The target was ribosomal-protein-alanine N-acetyltransferase from Maritalea.

Target sequence: MLKLATDRLYLRPPQMDDAAAIAAALSRYEVAKDMAHVPHPYSLEDAQAWLERQPQISPPYGQKFAIFTHEDQFCGMTGFTEREELPSLGYYMHPDFWGQGLMTEANWALIKWLFNGPGAPKITSGVFDYNIASLKVQQKLGFQTVGQSQVQSLAQNKEFAHIDTELTKDAFENAAPTLATLRKNT

Starting antibody Fv, numbered sequentially along each of its heavy and light chains: VH: QVHLVQSGSELKKPGASVKVSCKASGYTFTSGVIKWVRQAPGQGLEWMGWINSYTGKPAYAQGFTGRFVFSLDTSVDTAFLEISSLKTEDTGIYYCATRVPVEVDEYGRLKDTIDVWGRGTLVTVSS VL: QSVLTQPPSASGTPGQSVNISCSGSSSKIRDNYNYWYQQLPGTAPKLLIYRNNERPSGVPDRFSGSKSDTSASLAISGLRSEDEADYYCATLNKIKYTALFGGGTKLTVL

This is the structural model for those sequences.
């Protein structure tokens, strides 16, 4: 089983026995409202159905990871969805783990794995424009804004401006010393 | 090499307080958690709770939410357990423990993790 | 606090296999990670099995873990006199990070 690690975290593909933890995180409105495709309310059955749709072996551009502390506490999810033959980054974290630099730390490990292992010409992503915390995560990782779109939030039943971003390997590598320094200081 | 070094045995009377220390070395202290486990004489292990070494935020198991306080001093990489209003049933060995990743490859893949325990601190509460 | 049930004792002879059980509700076993700790007399506990069936470096493969909805099991094959110890199962709730130990099993190697 593929596992990635940081000083504080390990990442592994999600499994069926993660369903309760996934639902506990995504049932929080403050999490769901910032995700385009997460409804509110979000149930255990929604998490189970999502897990059942995951392939037993994911291609790299579709690889998902559950995020844990080294003490095996579930923190959230990160991973790629393939869009137009490129990996598109999406992520969330349970509110109990916010404000600790953990989302940046997890995404750094995932992106390092992708660029140094399977490879990609770039990673795409995007964030609702009101989601300042996620924009800061993307800036720290080296993502650059490339446009805007309108995206529906299922949880809010409304469209919002969505800042479209991209990341190249060079931009990521230029950001890496800053990530190491920030992690030590946060 | 990762070590947790605990303070020495304590002999106390009921009603007193005790503060047990757990000094960490060989890893980045603020990247982990410190767990506390109690073992009364001739009895099994009990989880007391843990403290996040990064935030300093403790979490206590049921039954340990009153007289037990976890704290840190990150300037010397040390965790503390303080027990107030000691009772004779607080007699036991108190362990600290942590889990540390020790090998990660050039792709970020986790290769090895170790579980590290202190040797324990005996606290004896008797009149 | 302990709702994980272990037999208080188990025994075997050198070379045999032994299983130590740990039972509980689905919410304590099925939904949580399961761990096994060995405690030799006068020493701190040592992790033998984590995340249901994984072994840390340095733990021999004659120790193995398995789990069902309401039960976990530690299997020890090729028993040795040095295996005489107390064995604790434990569970961790992945969401709330609340942990429980079983009552422990004293293994005697005759």
């Amino acid at each position: 089983m593929l596992k990635l690690a940081t000083d504080r975290l390990y990442l592994r593909p999600p499994q069926m026995d993660d369903a309760a933890a996934i639902a506990a995180a995504l049932s929080r409105y403050e999490v769901a409202k910032d995700m385009a495709h997460v409804p509110h309310p979000y149930s255990l059955e929604d998490a189970q159905a999502w897990l059942e749709r995951q392939p037993q072996i994911s291609p790299p551009y579709g690889q998902k990871f559950a995020i844990f502390t080294h003490e095996d506490q579930f923190c959230g999810m990160t991973g790629f969805t393939e869009r137009e033959e490129l990996p598109s980054l999406g992520y969330y974290m349970h509110p109990d783990f916010w404000g600790q630099g953990l989302m940046t730390e997890a995404n750094w490990a995932l992106i390092k794995w992708l660029f140094n292992g399977p490879g990609a010409p770039k990673i795409t992503s995007g964030v609702f424009d009101y989601n300042i915390a996620s924009l800061k995560v993307q800036q720290k990782l080296g993502f650059q804004t490339v446009g805007q779109s309108q995206v529906q939030s299922l949880a809010q039943n409304k469209e919002f401006a969505h800042i479209d971003t991209e990341l190249t390997k060079d931009a990521f590598e230029n950001a890496a010393p800053t990530l190491a320094t920030l992690r030590k200081n946060t | 090499q990762v070590h947790l070094v605990q303070s020495g045995s304590e002999l106390k009377k009921p009603g007193a307080s005790v503060k047990v220390s757990c000094k960490a070395s060989g890893y980045t202290f603020t990247s982990g958690v410190i767990k506390w486990v109690r073992q009364a004489p001739g009895q099994g292990l009990e989880w007391m709770g843990w403290i996040n070494s990064y935030t300093g935020k403790p979490a206590y198991a049921q039954g340990f939410t009153g007289r037990f306080v976890f704290s840190l001093d990150t300037s010397v990489d040390t965790a503390f357990l303080e027990i107030s209003s000691l009772k004779t049933e607080d007699t036991g060995i108190y362990y600290c423990a942590t889990r540390v990743p020790v090998e990660v490859d050039e792709y970020g893949r986790l290769k090895d993790t170790i579980d590290v325990w202190g040797r324990g601190t005996l606290v004896t509460v008797s009149s | 606090q302990s709702v994980l049930t272990q037999p208080p004792s188990a025994s075997g002879t050198p070379g045999q296999s032994v299983n130590i059980s740990c039972s509980g509700s689905s919410s304590k076993i099925r939904d949580n990670y399961n761990y096994w700790y060995q405690q030799l007399p006068g020493t701190a506990p040592k992790l033998l099995i984590y995340r249901n069936n994984e072994r840390p470096s340095g733990v021999p493969d004659r120790f193995s873990g398995s789990k069902s909805d309401t039960s976990a099991s530690l299997a020890i094959s090729g028993l040795r006199s040095e295996d005489e110890a107390d064995y604790y199962c434990a569970t961790l709730n992945k969401i709330k990070y609340t942990a429980l130990f079983g009552g422990g099993t004293k293994l005697t190697v005759l």

All structures and outcomes described here came from computational prediction, and none was measured in an experiment.

## Step 1: heavy P101V and R109I

Heavy P101V and R109I, both in CDR-H3, were together predicted to be beneficial and were carried forward. The contacts stayed the same, with heavy Val101 against target His70 and heavy Ile109 against target Leu2. Isoleucine plausibly suited a leucine neighbour better than charged arginine had, although neither substitution was tested alone.

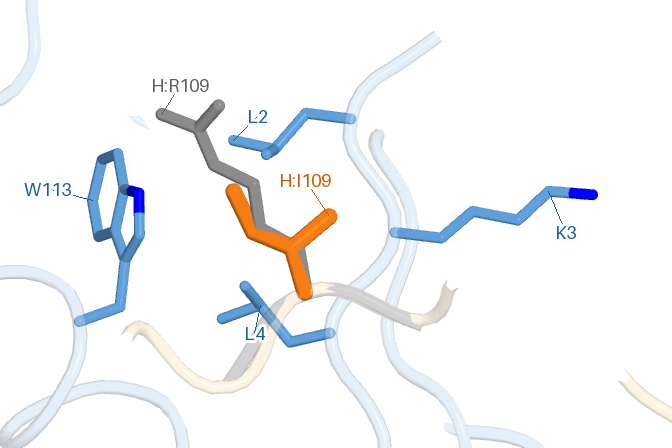
Heavy R109I beside target Leu2, Lys3, Leu4 and Trp113, with the old side chain gray, the new one orange and target residues blue. Dashes in these pictures mark polar contacts in a single prediction; the text counts only contacts that most of the models share.

## Step 2: heavy V104H and G108Q

With heavy V104H and G108Q, predicted binding was reduced relative to the best design so far. Heavy His104, like the valine, only grazed target Ala5. Heavy Gln108 kept the backbone hydrogen bond to that alanine and added hydrogen bonds to target Ala5 and Lys112, along with nearby packing. Heavy Tyr54 lost contact with target Thr186, but the contacts gave no clear reason for the decline.

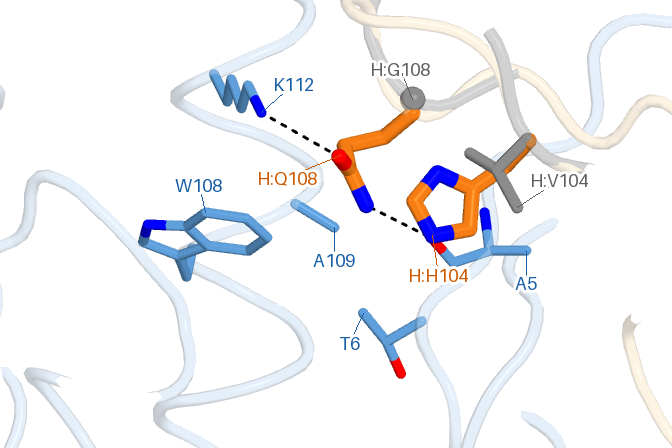
Heavy G108Q and V104H near target Ala5, Trp108, Ala109 and Lys112.

## Step 3: heavy V104S and light E54D

The pairing of heavy V104S with light E54D underperformed markedly in silico. Serine gave up a marginal contact with target Ala5, while the shorter aspartate preserved the salt bridge to target Lys3. These modest changes did not explain so large an effect.

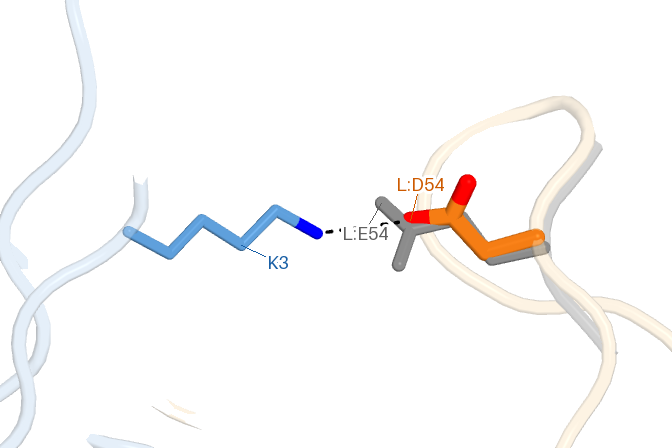
Light E54D beside target Lys3.

## Step 4: light R51D and I95K

Light R51D and I95K were predicted to be strongly deleterious. In CDR-L2, light Arg51 had formed a salt bridge with target Asp72 and a hydrogen bond with target Tyr10. Aspartate lost both and paired with target Arg12, and the bridge from light Glu54 to target Lys3 also disappeared. In CDR-L3, light Ile95 had covered the target's helical Ala20, Ala21 and Ala24, whereas lysine reached only the last. Both charge pairing and nonpolar fit probably suffered.

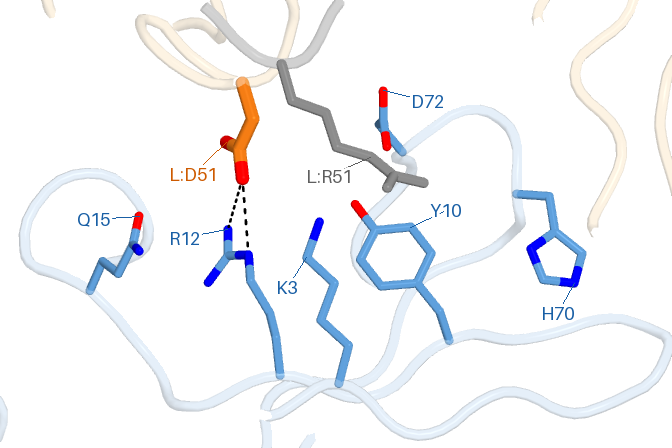
Light R51D among target Lys3, Tyr10, Arg12 and Asp72.

## Step 5: heavy T113Q and light D31G

Predicted binding improved with heavy T113Q and light D31G, and both were retained. Heavy Thr113 had made no stable target contact, but the longer glutamine hydrogen-bonded to target His70. Light position 31 remained at the edge of target Asp17, where removing a carboxylate may have eased repulsion. Either change could have contributed.

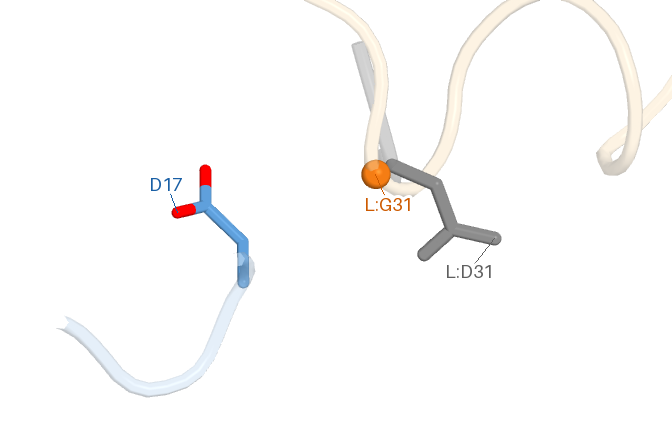
Light D31G next to target Asp17.

## Step 6: heavy S31Y and light R51V

A variant carrying heavy S31Y and light R51V underperformed the best design so far in silico. The tyrosine, in CDR-H1, gained a hydrogen bond to target Asp7 and packing against target Arg8. Valine, however, surrendered the arginine's bonds to target Tyr10 and Asp72, a loss that may have outweighed any gain.

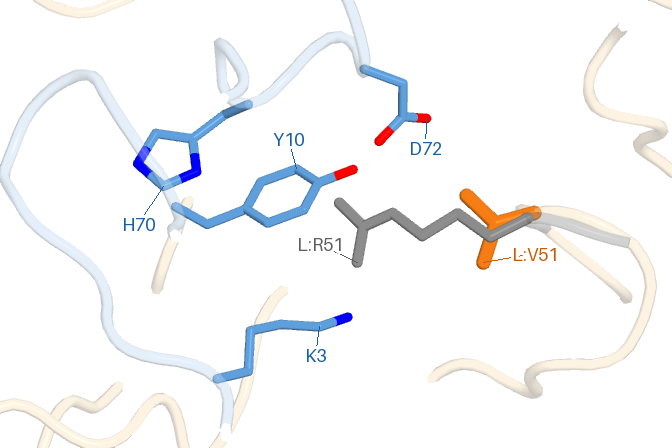
Light R51V with target Lys3, Tyr10, His70 and Asp72.

## Step 7: heavy L110S and light Y33L

Heavy L110S combined with light Y33L sharply reduced predicted binding. Heavy Ser110 kept the backbone hydrogen bond to target Lys3 but lost the leucine's packing against that residue, presumably because it was too small. In CDR-L1, light Leu33 still lay against target Asp72 but had no hydroxyl to bond with target Arg12.

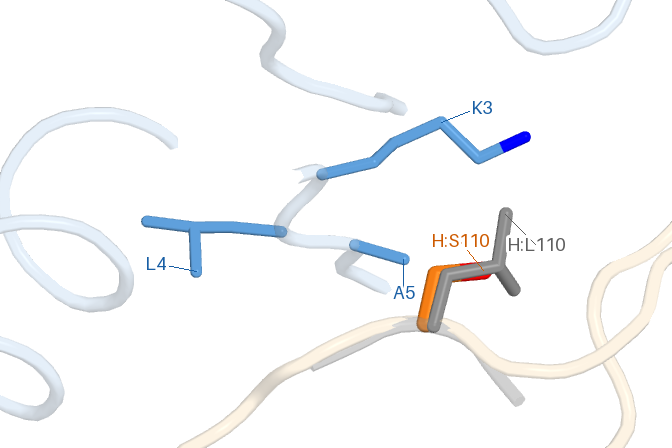
Heavy L110S alongside target Lys3, Leu4 and Ala5.

## Step 8: heavy S31G and V104F

The prediction for heavy S31G with V104F was strongly deleterious. Glycine loosened the contact with target Asp7, while phenylalanine made fuller contact with target Ala5 than valine had. Added flexibility in CDR-H1 or added bulk in CDR-H3 may have been costly, but the contacts left the cause open.

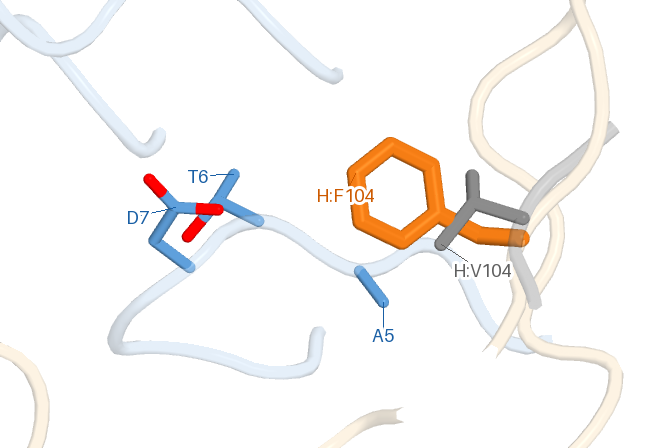
Heavy V104F near target Ala5, Thr6 and Asp7.

## Step 9: heavy S31Y and light N52I

When heavy S31Y was paired with light N52I, predicted binding was reduced. This time the tyrosine simply rested against target Asp7, as serine had. Light Ile52 brushed target Asp17, where asparagine had made no lasting contact. Neither larger side chain offered its acidic neighbour a polar bond, which may have made the extra bulk unprofitable.

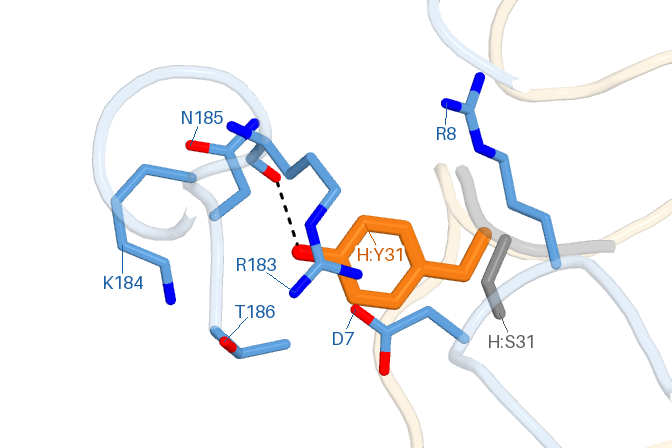
Heavy S31Y with target Asp7, Arg8 and Arg183 through Thr186.

## Step 10: heavy V33A and T55L

The variant with heavy V33A and T55L outperformed the best design so far in silico and replaced it. Alanine maintained the valine's contact with target Glu71. In CDR-H2, heavy Leu55 met target Phe97, whereas threonine had met target Gln100, and heavy Tyr54 gained contact with target Leu102. This small hydrophobic cluster was a plausible source of the gain, though the alanine may also have helped.

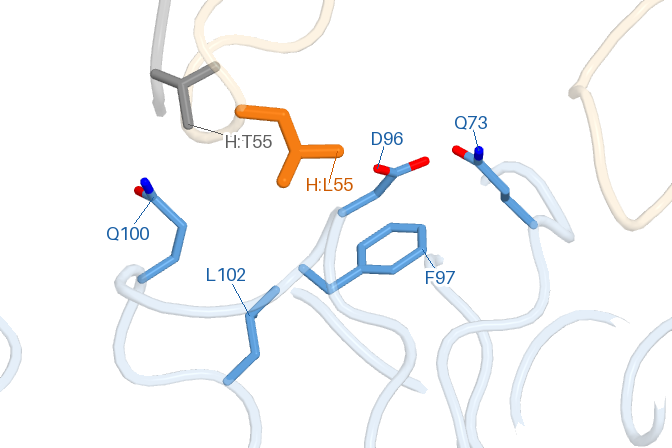
Heavy T55L among target Phe97, Gln100 and Leu102.

## Step 11: heavy L55S and Y107W

Heavy L55S and Y107W were predicted to be deleterious. Serine lost the contact with target Phe97, and heavy Tyr54 parted from target Leu102, undoing the new cluster. Heavy Trp107 hydrogen-bonded to the backbone of target Asn116 but no longer covered target Gly117. The added bond apparently did not repay the lost packing.

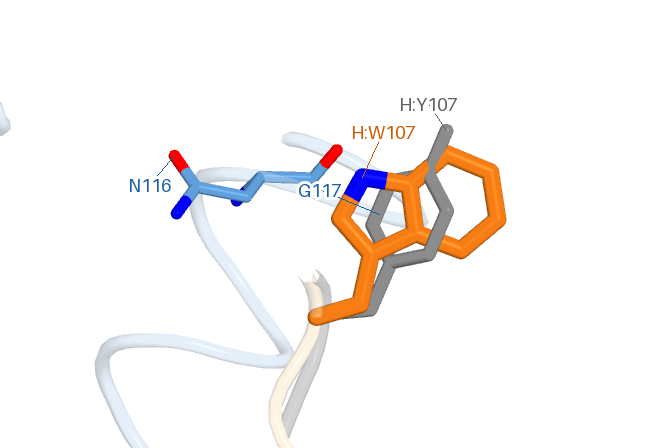
Heavy Y107W beside target Asn116 and Gly117.

## Step 12: heavy V101S and light E54W

Predicted binding fell steeply with heavy V101S and light E54W. Serine scarcely reached target His70, against which valine had packed. Tryptophan lay against target Lys3 and Tyr10 but could not reproduce the glutamate's salt bridge to the lysine. The pair thus weakened a nonpolar contact and removed an ionic one, and either could have mattered.

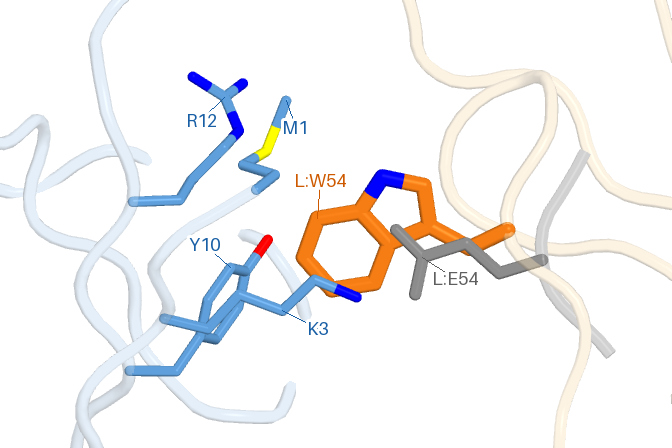
Light E54W near target Met1, Lys3, Tyr10 and Arg12.

## Step 13: light Y33L and L92M

Light Y33L with L92M left predicted binding essentially unchanged and was not adopted. The hydrogen bond to target Arg12 was lost again, and light Met92 only skimmed target Glu71 and Asp72. Unless methionine compensated, that bond was dispensable, which suggested that heavy L110S had been the greater liability in step 7.

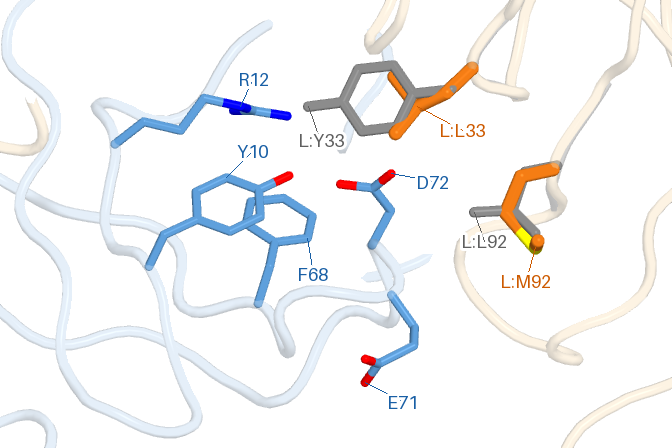
Light Y33L and L92M with target Arg12, Glu71 and Asp72.

## Step 14: heavy S31E and light Y35R

Together, heavy S31E and light Y35R were predicted to be severely deleterious. The variant could not be placed reliably on the target, so its contacts were unknown. Judging from the earlier structure, glutamate may have been repelled by target Asp7, and arginine may have fitted poorly where light Tyr35 had hydrogen-bonded to target Asp72.

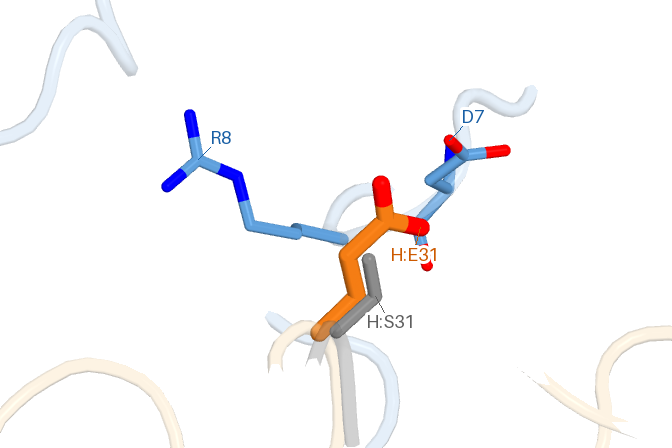
Heavy S31E, laid onto the earlier design's pose, near target Asp7 and Arg8.

## Step 15: heavy R99K and G108N

The combination of heavy R99K and G108N underperformed in silico. Lysine preserved the salt bridge to target Asp72 but lost the arginine's hydrogen bond to the backbone of target His70, hinting that charge alone was insufficient. Heavy Asn108 kept its backbone bond to target Ala5 and added packing against target Trp108 and Ala109. As in step 2, the loop may have preferred glycine's conformational freedom.

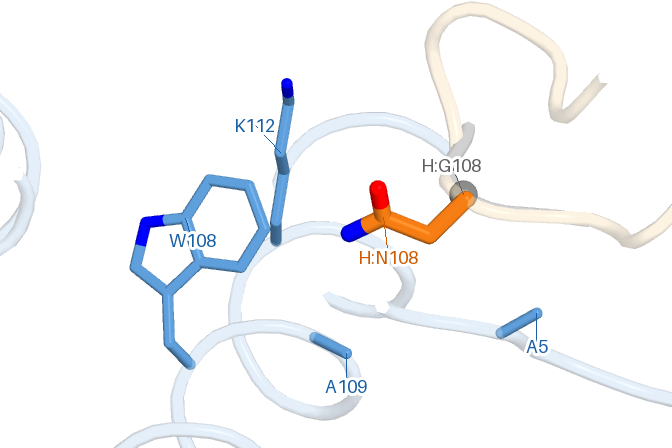
Heavy G108N beside target Ala5, Trp108, Ala109 and Lys112.

## The resulting design

The best design overall emerged from step 10. It carried heavy V33A, T55L, P101V, R109I and T113Q with light D31G. Its predicted binding was greatly improved over the start, and its interface was modelled with confidence.

Final sequence: VH: QVHLVQSGSELKKPGASVKVSCKASGYTFTSGAIKWVRQAPGQGLEWMGWINSYLGKPAYAQGFTGRFVFSLDTSVDTAFLEISSLKTEDTGIYYCATRVVVEVDEYGILKDQIDVWGRGTLVTVSS VL: QSVLTQPPSASGTPGQSVNISCSGSSSKIRGNYNYWYQQLPGTAPKLLIYRNNERPSGVPDRFSGSKSDTSASLAISGLRSEDEADYYCATLNKIKYTALFGGGTKLTVL

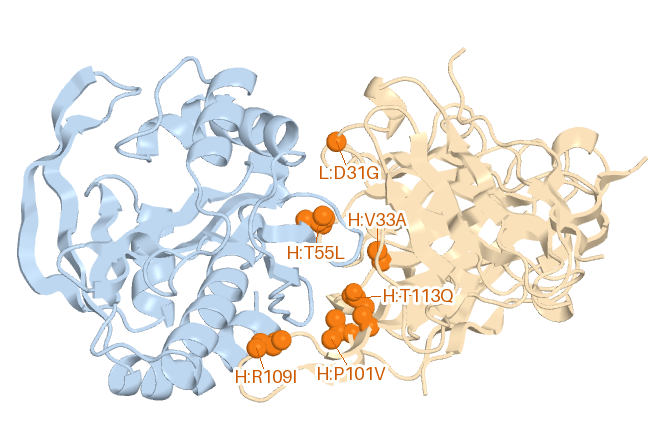
The whole final complex, with the target pale blue, the binder pale orange and side chains that differ from the start as orange spheres.

## What the predictions favored

At the target loop from His70 to Asp72, the predictions favored positive charge and hydrogen bonding, supplied by heavy Arg99 and Gln113 and light Tyr35 and Arg51, with heavy Val101 providing compact packing. Complementary charges flanked this core: light Glu54 faced target Lys3, and light Lys94, which was never varied, faced target Asp17 and Asp18.

Elsewhere they favored aliphatic side chains, with heavy Leu55 on target Phe97, heavy Ile109 and Leu110 along the target's N-terminal segment, and light Ile95 on the target's helical alanines. Heavy Gly108 and Leu110 also held the N-terminal segment through backbone hydrogen bonds.

Because substitutions came in pairs, these individual preferences remained inferences. The predictions argued against removing the salt bridges, exchanging aliphatic residues for serine, and enlarging heavy Ser31, Val104 or Gly108, where added contacts never coincided with improvement.